# Mutational analysis of a minibinder against an Arm DNA-binding domain-containing protein

Target sequence: MLTDLQVRKLGPAEKPYKASDSAGLYLQVTPSGSKLWRMKYRFGGKEKLLSFGAYPEVSLSDARRVRDDTTQAETHPNRETRYIYGRRARG

Starting minibinder, 63 residues: EPPEVSLYPVYRALRRHKSPRRGEAIRRLARASERARRRAYRLLRRSPPDSPEAFEEALRILQ

The predicted pose of the binder on its target:
């Protein structure tokens, strides 16, 4: 699980690497120093990769919010989805 | 490694709407093509921030 401090301190390496948060969200750090928010998940039997944008323009909390919003109804269309990944009902 | 697609600007535009269909719009955004995402963003950007008409058109574009 990532913290804001960890995300800020991640630096480029010779090859790209991933720093995982939770529930499918991760930060990919490229050799050029870009930090890209991504999530891999399945939807309708298909594997999808969402690229949210780059840190710091997208903060850790923003990235978690996008993850929560994009996965909430797909997993469980009834009220039970509010418990997936510790989320509240979306409204 | 799958291709990168940027969804955050469209997500922010959709999220500010108080529509009960906001969740559906965000789900459609997540699976939309890059072309559809750009069209929806262009529409939402030129519309009032909470226009119901723009929101519904964005739903049609995204799915």

The target was an Arm DNA-binding domain-containing protein from Pseudomonadota, or possibly one domain of it. All structures and effects on binding were computed predictions, and none was measured.

The site spanned a target helix and neighboring strands. In the binder's first helix, Leu7 lay against target Leu50 and Phe52, while Tyr8 and Tyr11 covered target Val66 and hydrogen-bonded to target Asp62 and Asp69, respectively. The binder's second helix met target Phe43, Leu50, Asp69, Thr70 and Ala73. All mutations below were in the binder.

## Round 1

Against the target, p.Val5Leu, p.Arg15Gly and p.Glu24Ser made for a worse predicted binder than the start. Only Arg15 had made steady contacts, including a salt bridge to target Asp69. Glycine removed that charge and may have loosened the first helix, but the variant could not be placed reliably.

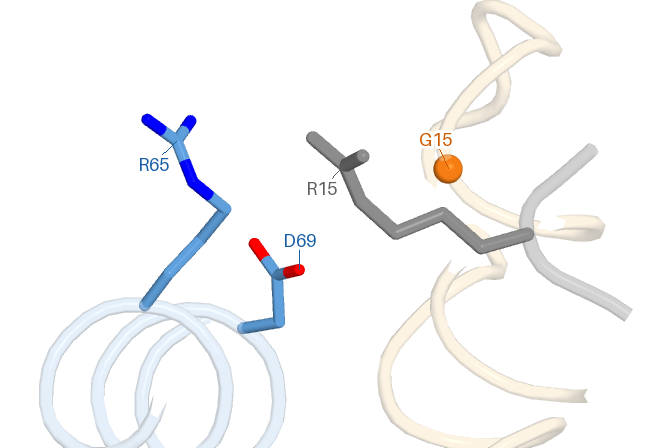
Mutation p.Arg15Gly, with the old side chain in gray, the new residue in orange, and target Arg65 and Asp69 in blue. Each close-up shows one of several predicted models, with close polar atoms joined by dashes; the discussion ignores those that don't recur across predictions.

## Round 2

Modeled next were p.Pro2Asp, p.Pro3Tyr and p.Leu29Val, which appeared to impair binding. None of these positions had steadily touched the target, so contacts did not explain why the binding mode became uncertain. The starting design remained the current lead.

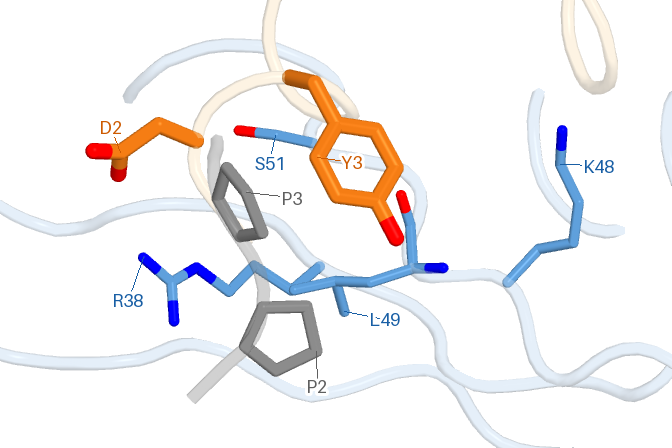
Mutations p.Pro3Tyr and p.Pro2Asp, overlaid on the earlier pose, with target Arg38, Lys48, Leu49 and Ser51.

## Round 3

The outcome of p.Gly23Leu was a predicted gain in binding. Glycine in the second helix had made no lasting contact, whereas leucine reached target Gln72, and the binder shifted. Added nonpolar surface and greater helix propensity may both have helped. This variant became the current lead.

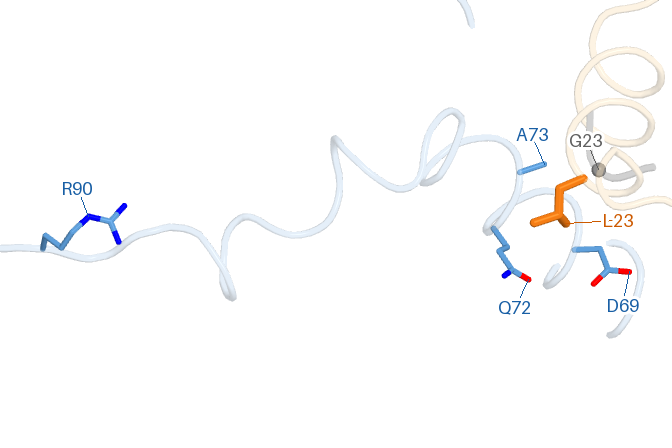
Mutation p.Gly23Leu with target Asp69, Gln72, Ala73 and Arg90.

## Round 4

Together, p.Arg22Phe, p.Glu24Arg and p.Ala30Val, all in the second helix, were flagged for a possible large affinity gain. Position 22 traded a salt bridge with target Asp69 for packing against it. Unlike the unengaged glutamate, Arg24 hydrogen-bonded to target Asn78 and, backbone to backbone, to Pro77. Val30 kept alanine's contact with target Leu50 and added packing against Tyr41.

Nearby, binder Lys18 met target Tyr83, binder Leu23 reached target Ala73, and binder Pro20 formed a backbone hydrogen bond with target Thr81. Binder Tyr11 and Ile26 lost their packing against target Arg65 and Asp69, respectively. Engaging the target loop plausibly drove the gain, although no single mutation could be credited. All three were carried forward.

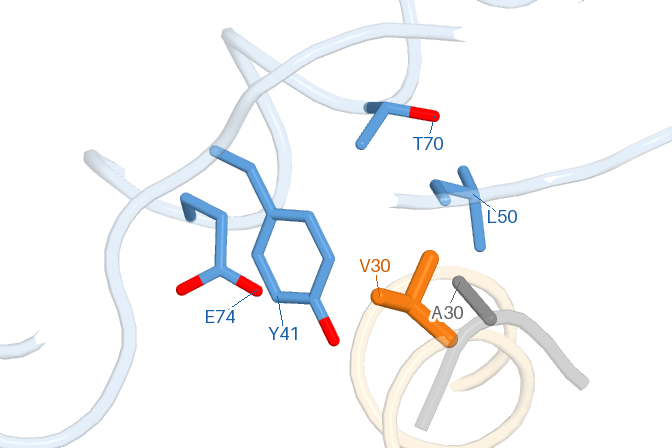
Mutation p.Ala30Val with target Tyr41, Leu50, Thr70 and Glu74.

## Round 5

The predicted effect of p.Ser19Pro, p.Leu23Arg and p.Arg24Glu on binding was strongly detrimental. Arg23 added hydrogen bonds to target Gln72, His76 and Pro77, but Glu24 lost arginine's bonds to the target loop. The binder shifted, and its Lys18 and Pro20 let go of target Tyr83 and Thr81. The new bonds apparently could not offset these losses.

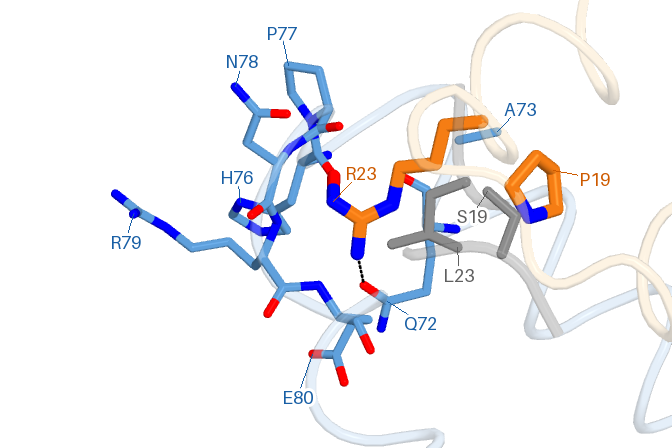
Mutations p.Leu23Arg and p.Ser19Pro with target Gln72, Ala73 and His76 through Glu80.

## Round 6

Against the target, p.Tyr8Phe, p.Leu23Met and p.Arg31Leu left predicted binding about unchanged. Phe8 preserved the ring packing without the hydrogen bond to target Asp62. Met23 kept leucine's contacts and added target Asp69, while Leu31 retained target Phe43 but lost a salt bridge to Glu74. Both polar interactions thus seemed dispensable, unless methionine compensated. The current lead was kept.

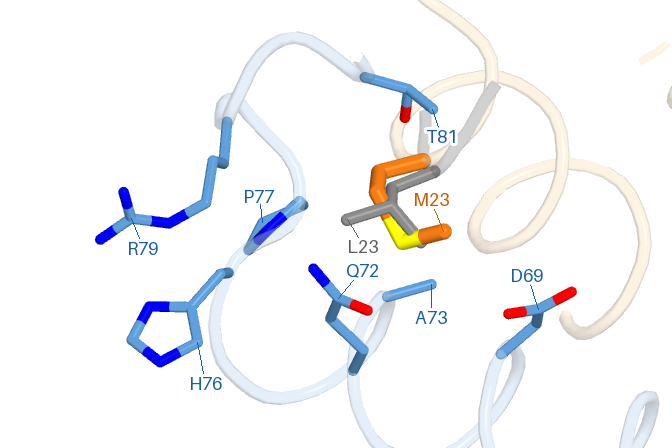
Mutation p.Leu23Met with target Asp69, Gln72, Ala73 and Pro77.

## Round 7

This round modeled p.Arg15Asp, p.Phe22Val and p.Arg27Met, which appeared to impair binding severely. Arg15 had lain against target Arg65, Phe22 against target Asp69, and Arg27 against target Ala73 and Pro77. Aspartate might have relieved repulsion from Arg65, yet no dependable complex emerged, perhaps because second-helix packing suffered.

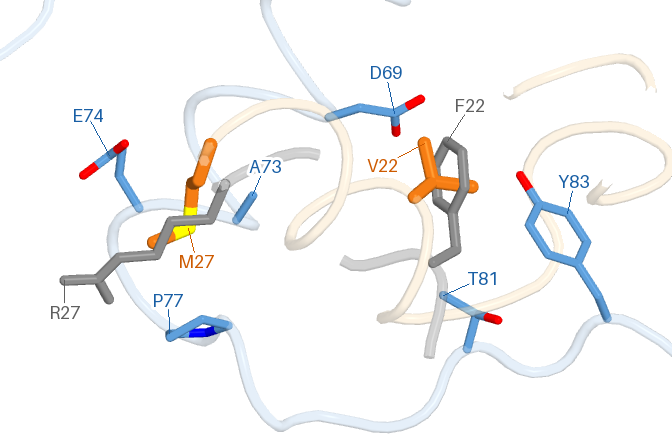
Mutations p.Arg27Met and p.Phe22Val, overlaid on the earlier pose, with target Asp69, Ala73, Glu74 and Pro77.

## Round 8

The outcome of p.Tyr8Ile, p.Arg37Pro and p.Asp50Asn was a large predicted loss of binding, with the binder's placement unresolved. Tyr8 had covered target Val58, Asp62 and Val66, Arg37 had only grazed target Leu50, and binder Asp50 had no steady partner. Either losing the aromatic ring or putting proline in the third helix could have been responsible.

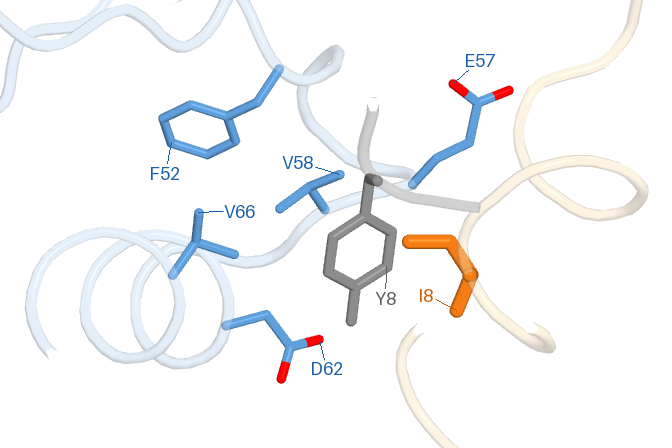
Mutation p.Tyr8Ile, overlaid on the earlier pose, with target Phe52, Val58, Asp62 and Val66.

## Round 9

On its own, p.Ser19Leu was flagged for a possible large affinity loss. Serine, in the loop between the first two helices, had just brushed target Thr81 and Tyr83. Leucine instead met target Asp62 in a different binding mode, suggesting that the original arrangement could not accommodate a bulky residue here.

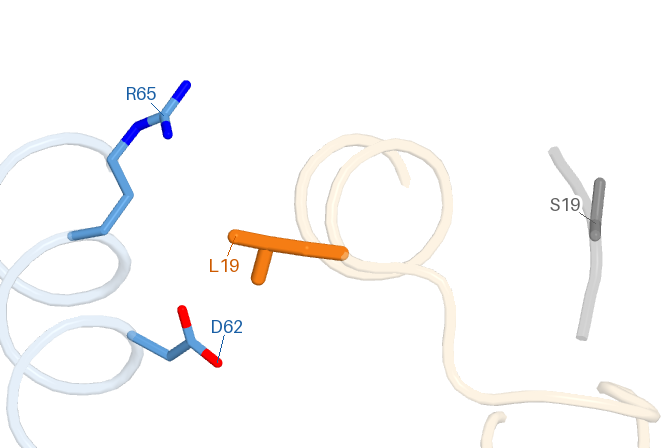
Mutation p.Ser19Leu, with the old binder overlaid on the new pose, beside target Asp62 and Arg65.

## Round 10

The computed effect of p.Tyr11Leu, p.Arg15Tyr and p.Ile26Trp on binding was highly detrimental, and no reliable arrangement was found. Leucine could not reproduce the hydrogen bond from Tyr11 to target Asp69, and tryptophan may have been too large where Ile26 had met target Ala73. The part played by replacing Arg15, beside target Arg65, was not separable.

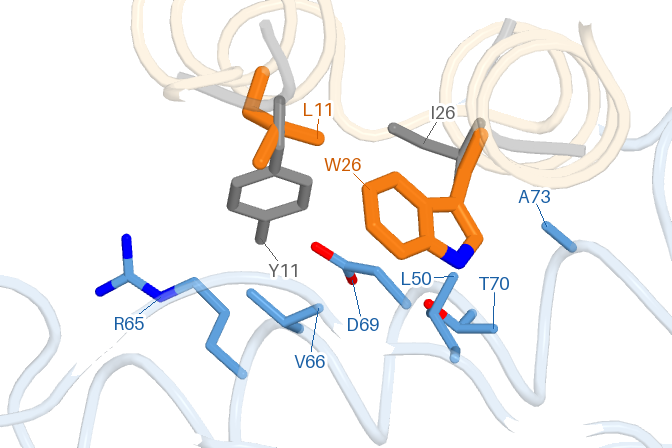
Mutations p.Ile26Trp and p.Tyr11Leu, overlaid on the earlier pose, with target Val66, Asp69, Thr70 and Ala73.

## Round 11

Against the target, p.Tyr11Trp, p.Lys18Glu and p.Arg27Met made for a far worse predicted binder, with no well-defined position. Tryptophan lacked the hydroxyl that Tyr11 had offered target Asp69. Lys18 and Arg27 had touched the target loop at Tyr83 and Pro77, respectively, so any of the three mutations could have contributed.

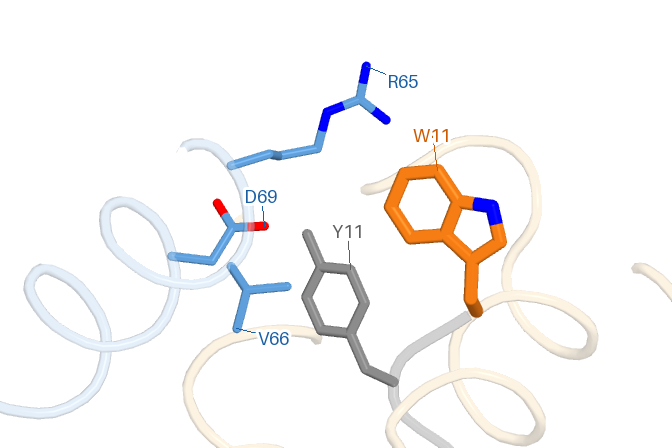
Mutation p.Tyr11Trp, overlaid on the earlier pose, with target Arg65, Val66 and Asp69.

## Round 12

Modeled alone, p.Lys18Gln appeared to leave binding essentially unaffected. This binder loop position lost its contact with target Tyr83, suggesting that the contact contributed little. The mutation was not retained.

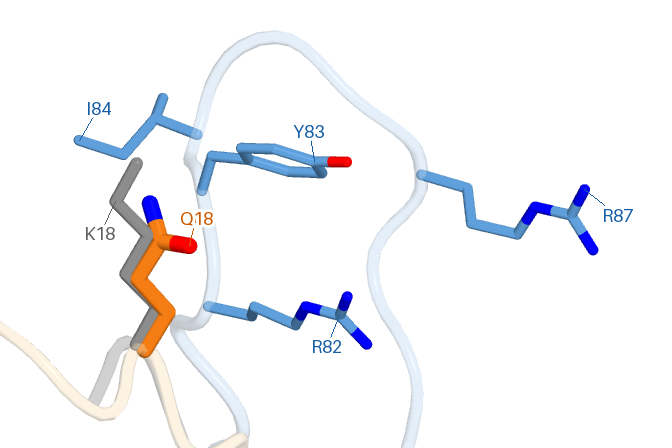
Mutation p.Lys18Gln with target Arg82, Tyr83, Ile84 and Arg87.

## Round 13

The outcome of p.Lys18Gly, p.Pro20Gly and p.Leu23Gly was a steep drop in predicted binding. The binder sat differently: positions 18 and 20 left the target loop, and position 23 exchanged packing against target Gln72, Ala73 and Pro77 for a glancing contact with Asp69. The glycines probably cost both contact surface and rigidity.

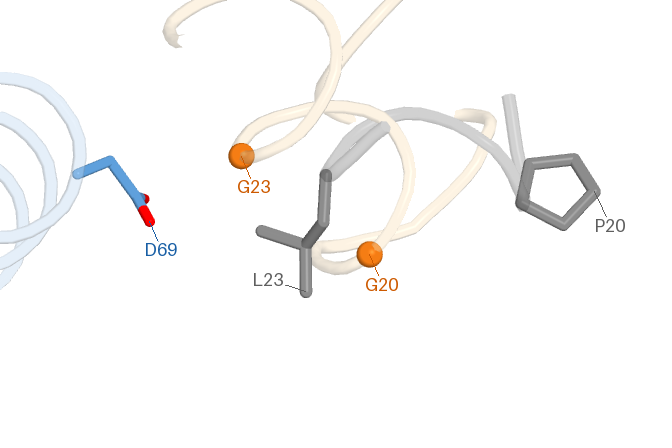
Mutations p.Leu23Gly and p.Pro20Gly, with the old binder overlaid on the new pose, beside target Asp69.

## Round 14

The combination of p.Tyr8Phe, p.His17Asn and p.Phe22Leu was flagged for a possible large affinity loss, and its docking was uncertain. Phe8 had been tolerated in round 6, and His17 had no steady target contact. Suspicion therefore fell on losing the Phe22 ring against target Asp69, although this was not tested alone.

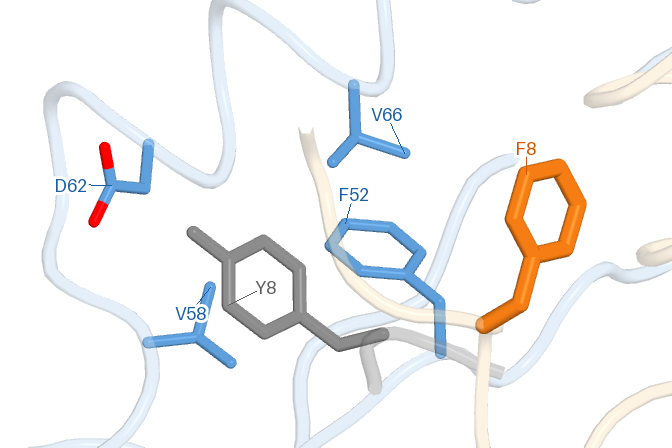
Mutation p.Tyr8Phe, overlaid on the earlier pose, with target Phe52, Val58, Asp62 and Val66.

## Round 15

The predicted effect of p.Tyr8Phe, p.Lys18Asp and p.Val30Gly on binding was severely detrimental, leaving no trustworthy complex. Glycine removed the side chain that had rested on target Tyr41 and Leu50 and may have weakened the second helix. The missing hydroxyl at position 8 or the charge reversal at 18 could also have mattered.

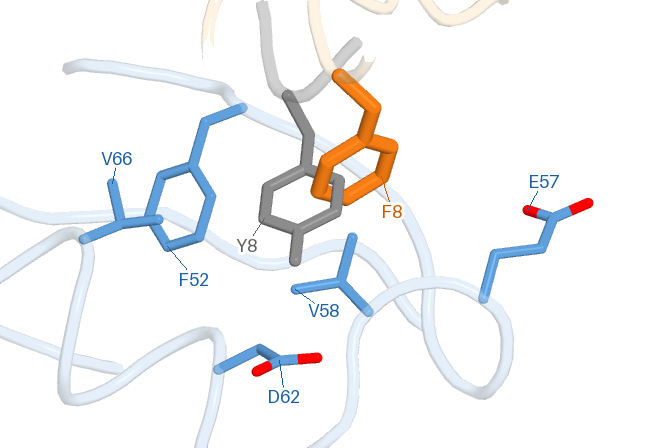
Mutation p.Tyr8Phe, overlaid on the earlier pose, with target Phe52, Glu57, Val58, Asp62 and Val66.

## Round 16

Against the target, p.Leu23Tyr, p.Ile26Tyr and p.Arg31Tyr made for a worse predicted binder. These second-helix tyrosines packed more widely than their predecessors and hydrogen-bonded to target Asp69, Thr70 and Glu74, respectively, while binder Arg15 and Arg27 gained salt bridges. However, position 31 lost its salt bridge, and binder Tyr8 lost its backbone bond to target Phe52. The added bulk may have compromised the overall fit.

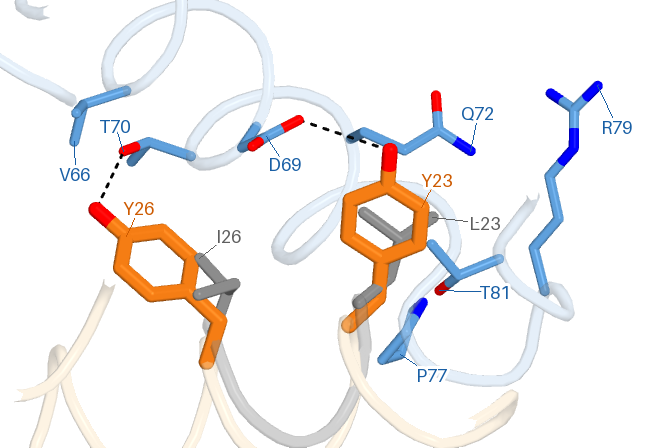
Mutations p.Leu23Tyr and p.Ile26Tyr with target Asp69, Thr70, Gln72, Pro77 and Thr81.

## Round 17

When p.Pro20Gly, p.Phe22Lys and p.Leu23Gly were modeled, they appeared to impair binding greatly, and the binder could not be positioned with confidence. Pro20 had rested on target Glu80, Phe22 on target Asp69, and Leu23 on target Gln72, Ala73 and Pro77. Any attraction between lysine and Asp69 seemingly failed to replace that packing.

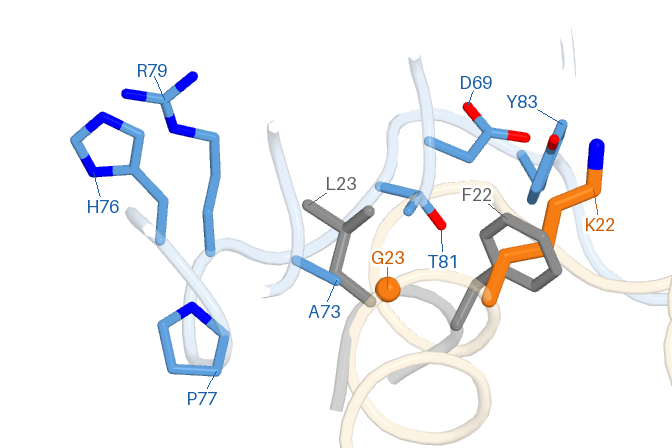
Mutations p.Leu23Gly and p.Phe22Lys, overlaid on the earlier pose, with target Asp69, Ala73, Pro77 and Thr81.

## Round 18

The outcome of p.Leu7Ile, p.Asp50Gly and p.Glu57Arg was a predicted gain in binding. Ile7 kept leucine's packing against target Leu50 and Phe52 and added a backbone hydrogen bond with Ser51. Binder Ser6 switched its hydrogen bond from the backbone of target Phe52 to that of Gly53, and the binder backbone at Ser19 bonded to target Tyr83. Binder Tyr8 lost its hydrogen bonds to target Phe52 and Asp62.

Binder positions 50, in a loop, and 57, in the fourth helix, made no steady target contact before or after. Ile7 was thus the likeliest cause, though indirect effects remained possible. All three mutations were retained.

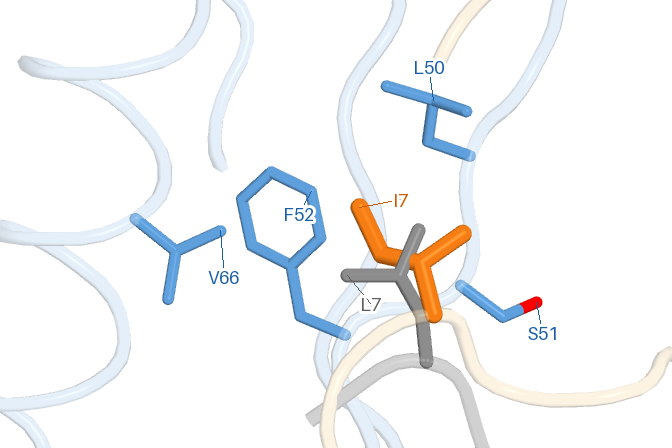
Mutation p.Leu7Ile with target Leu50, Ser51, Phe52 and Val66.

## Final design and target preferences

The best design combined the mutations of rounds 3, 4 and 18 and was predicted to bind far better than the start, with a confidently modeled interface.

Final sequence: EPPEVSIYPVYRALRRHKSPRFLRAIRRLVRASERARRRAYRLLRRSPPGSPEAFERALRILQ

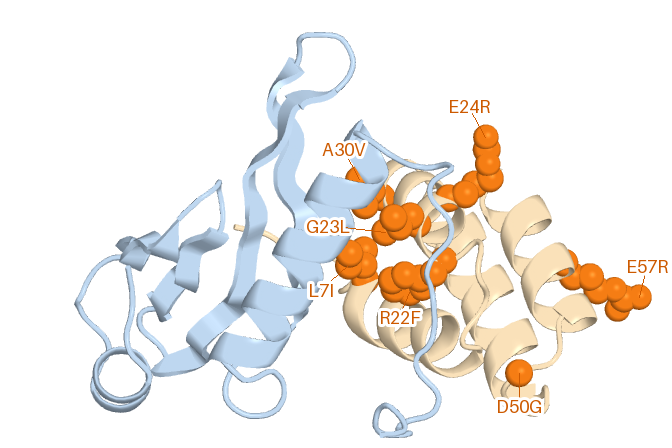
The final complex, with the target in pale blue, the binder in pale orange and side chains that differ from the start as orange spheres.

The predictions favored a binder that bridged the target's strands, helix and adjoining loop. In the binder's first helix, this meant a branched nonpolar residue at 7 against target Leu50 and Phe52, an aromatic ring at 8 over target Val58 and Val66, and tyrosine at 11 bonded to target Asp69. In the second, they favored Phe22, leucine or perhaps methionine at 23, arginines at 24 and 27 beside target Pro77, and compact nonpolar residues at 26 and 30. Between the helices, a small Ser19 and a rigid Pro20 suited backbone bonding to the target loop, whereas positions 18 and 31 tolerated some change.

The predictions disfavored bulk at 19, glycine at interface positions, large aromatics at 23 and 26, and an acidic residue at 24, although most of these inferences rested on combined mutations. Additional contacts did not improve predicted binding when they came at the expense of the established fit.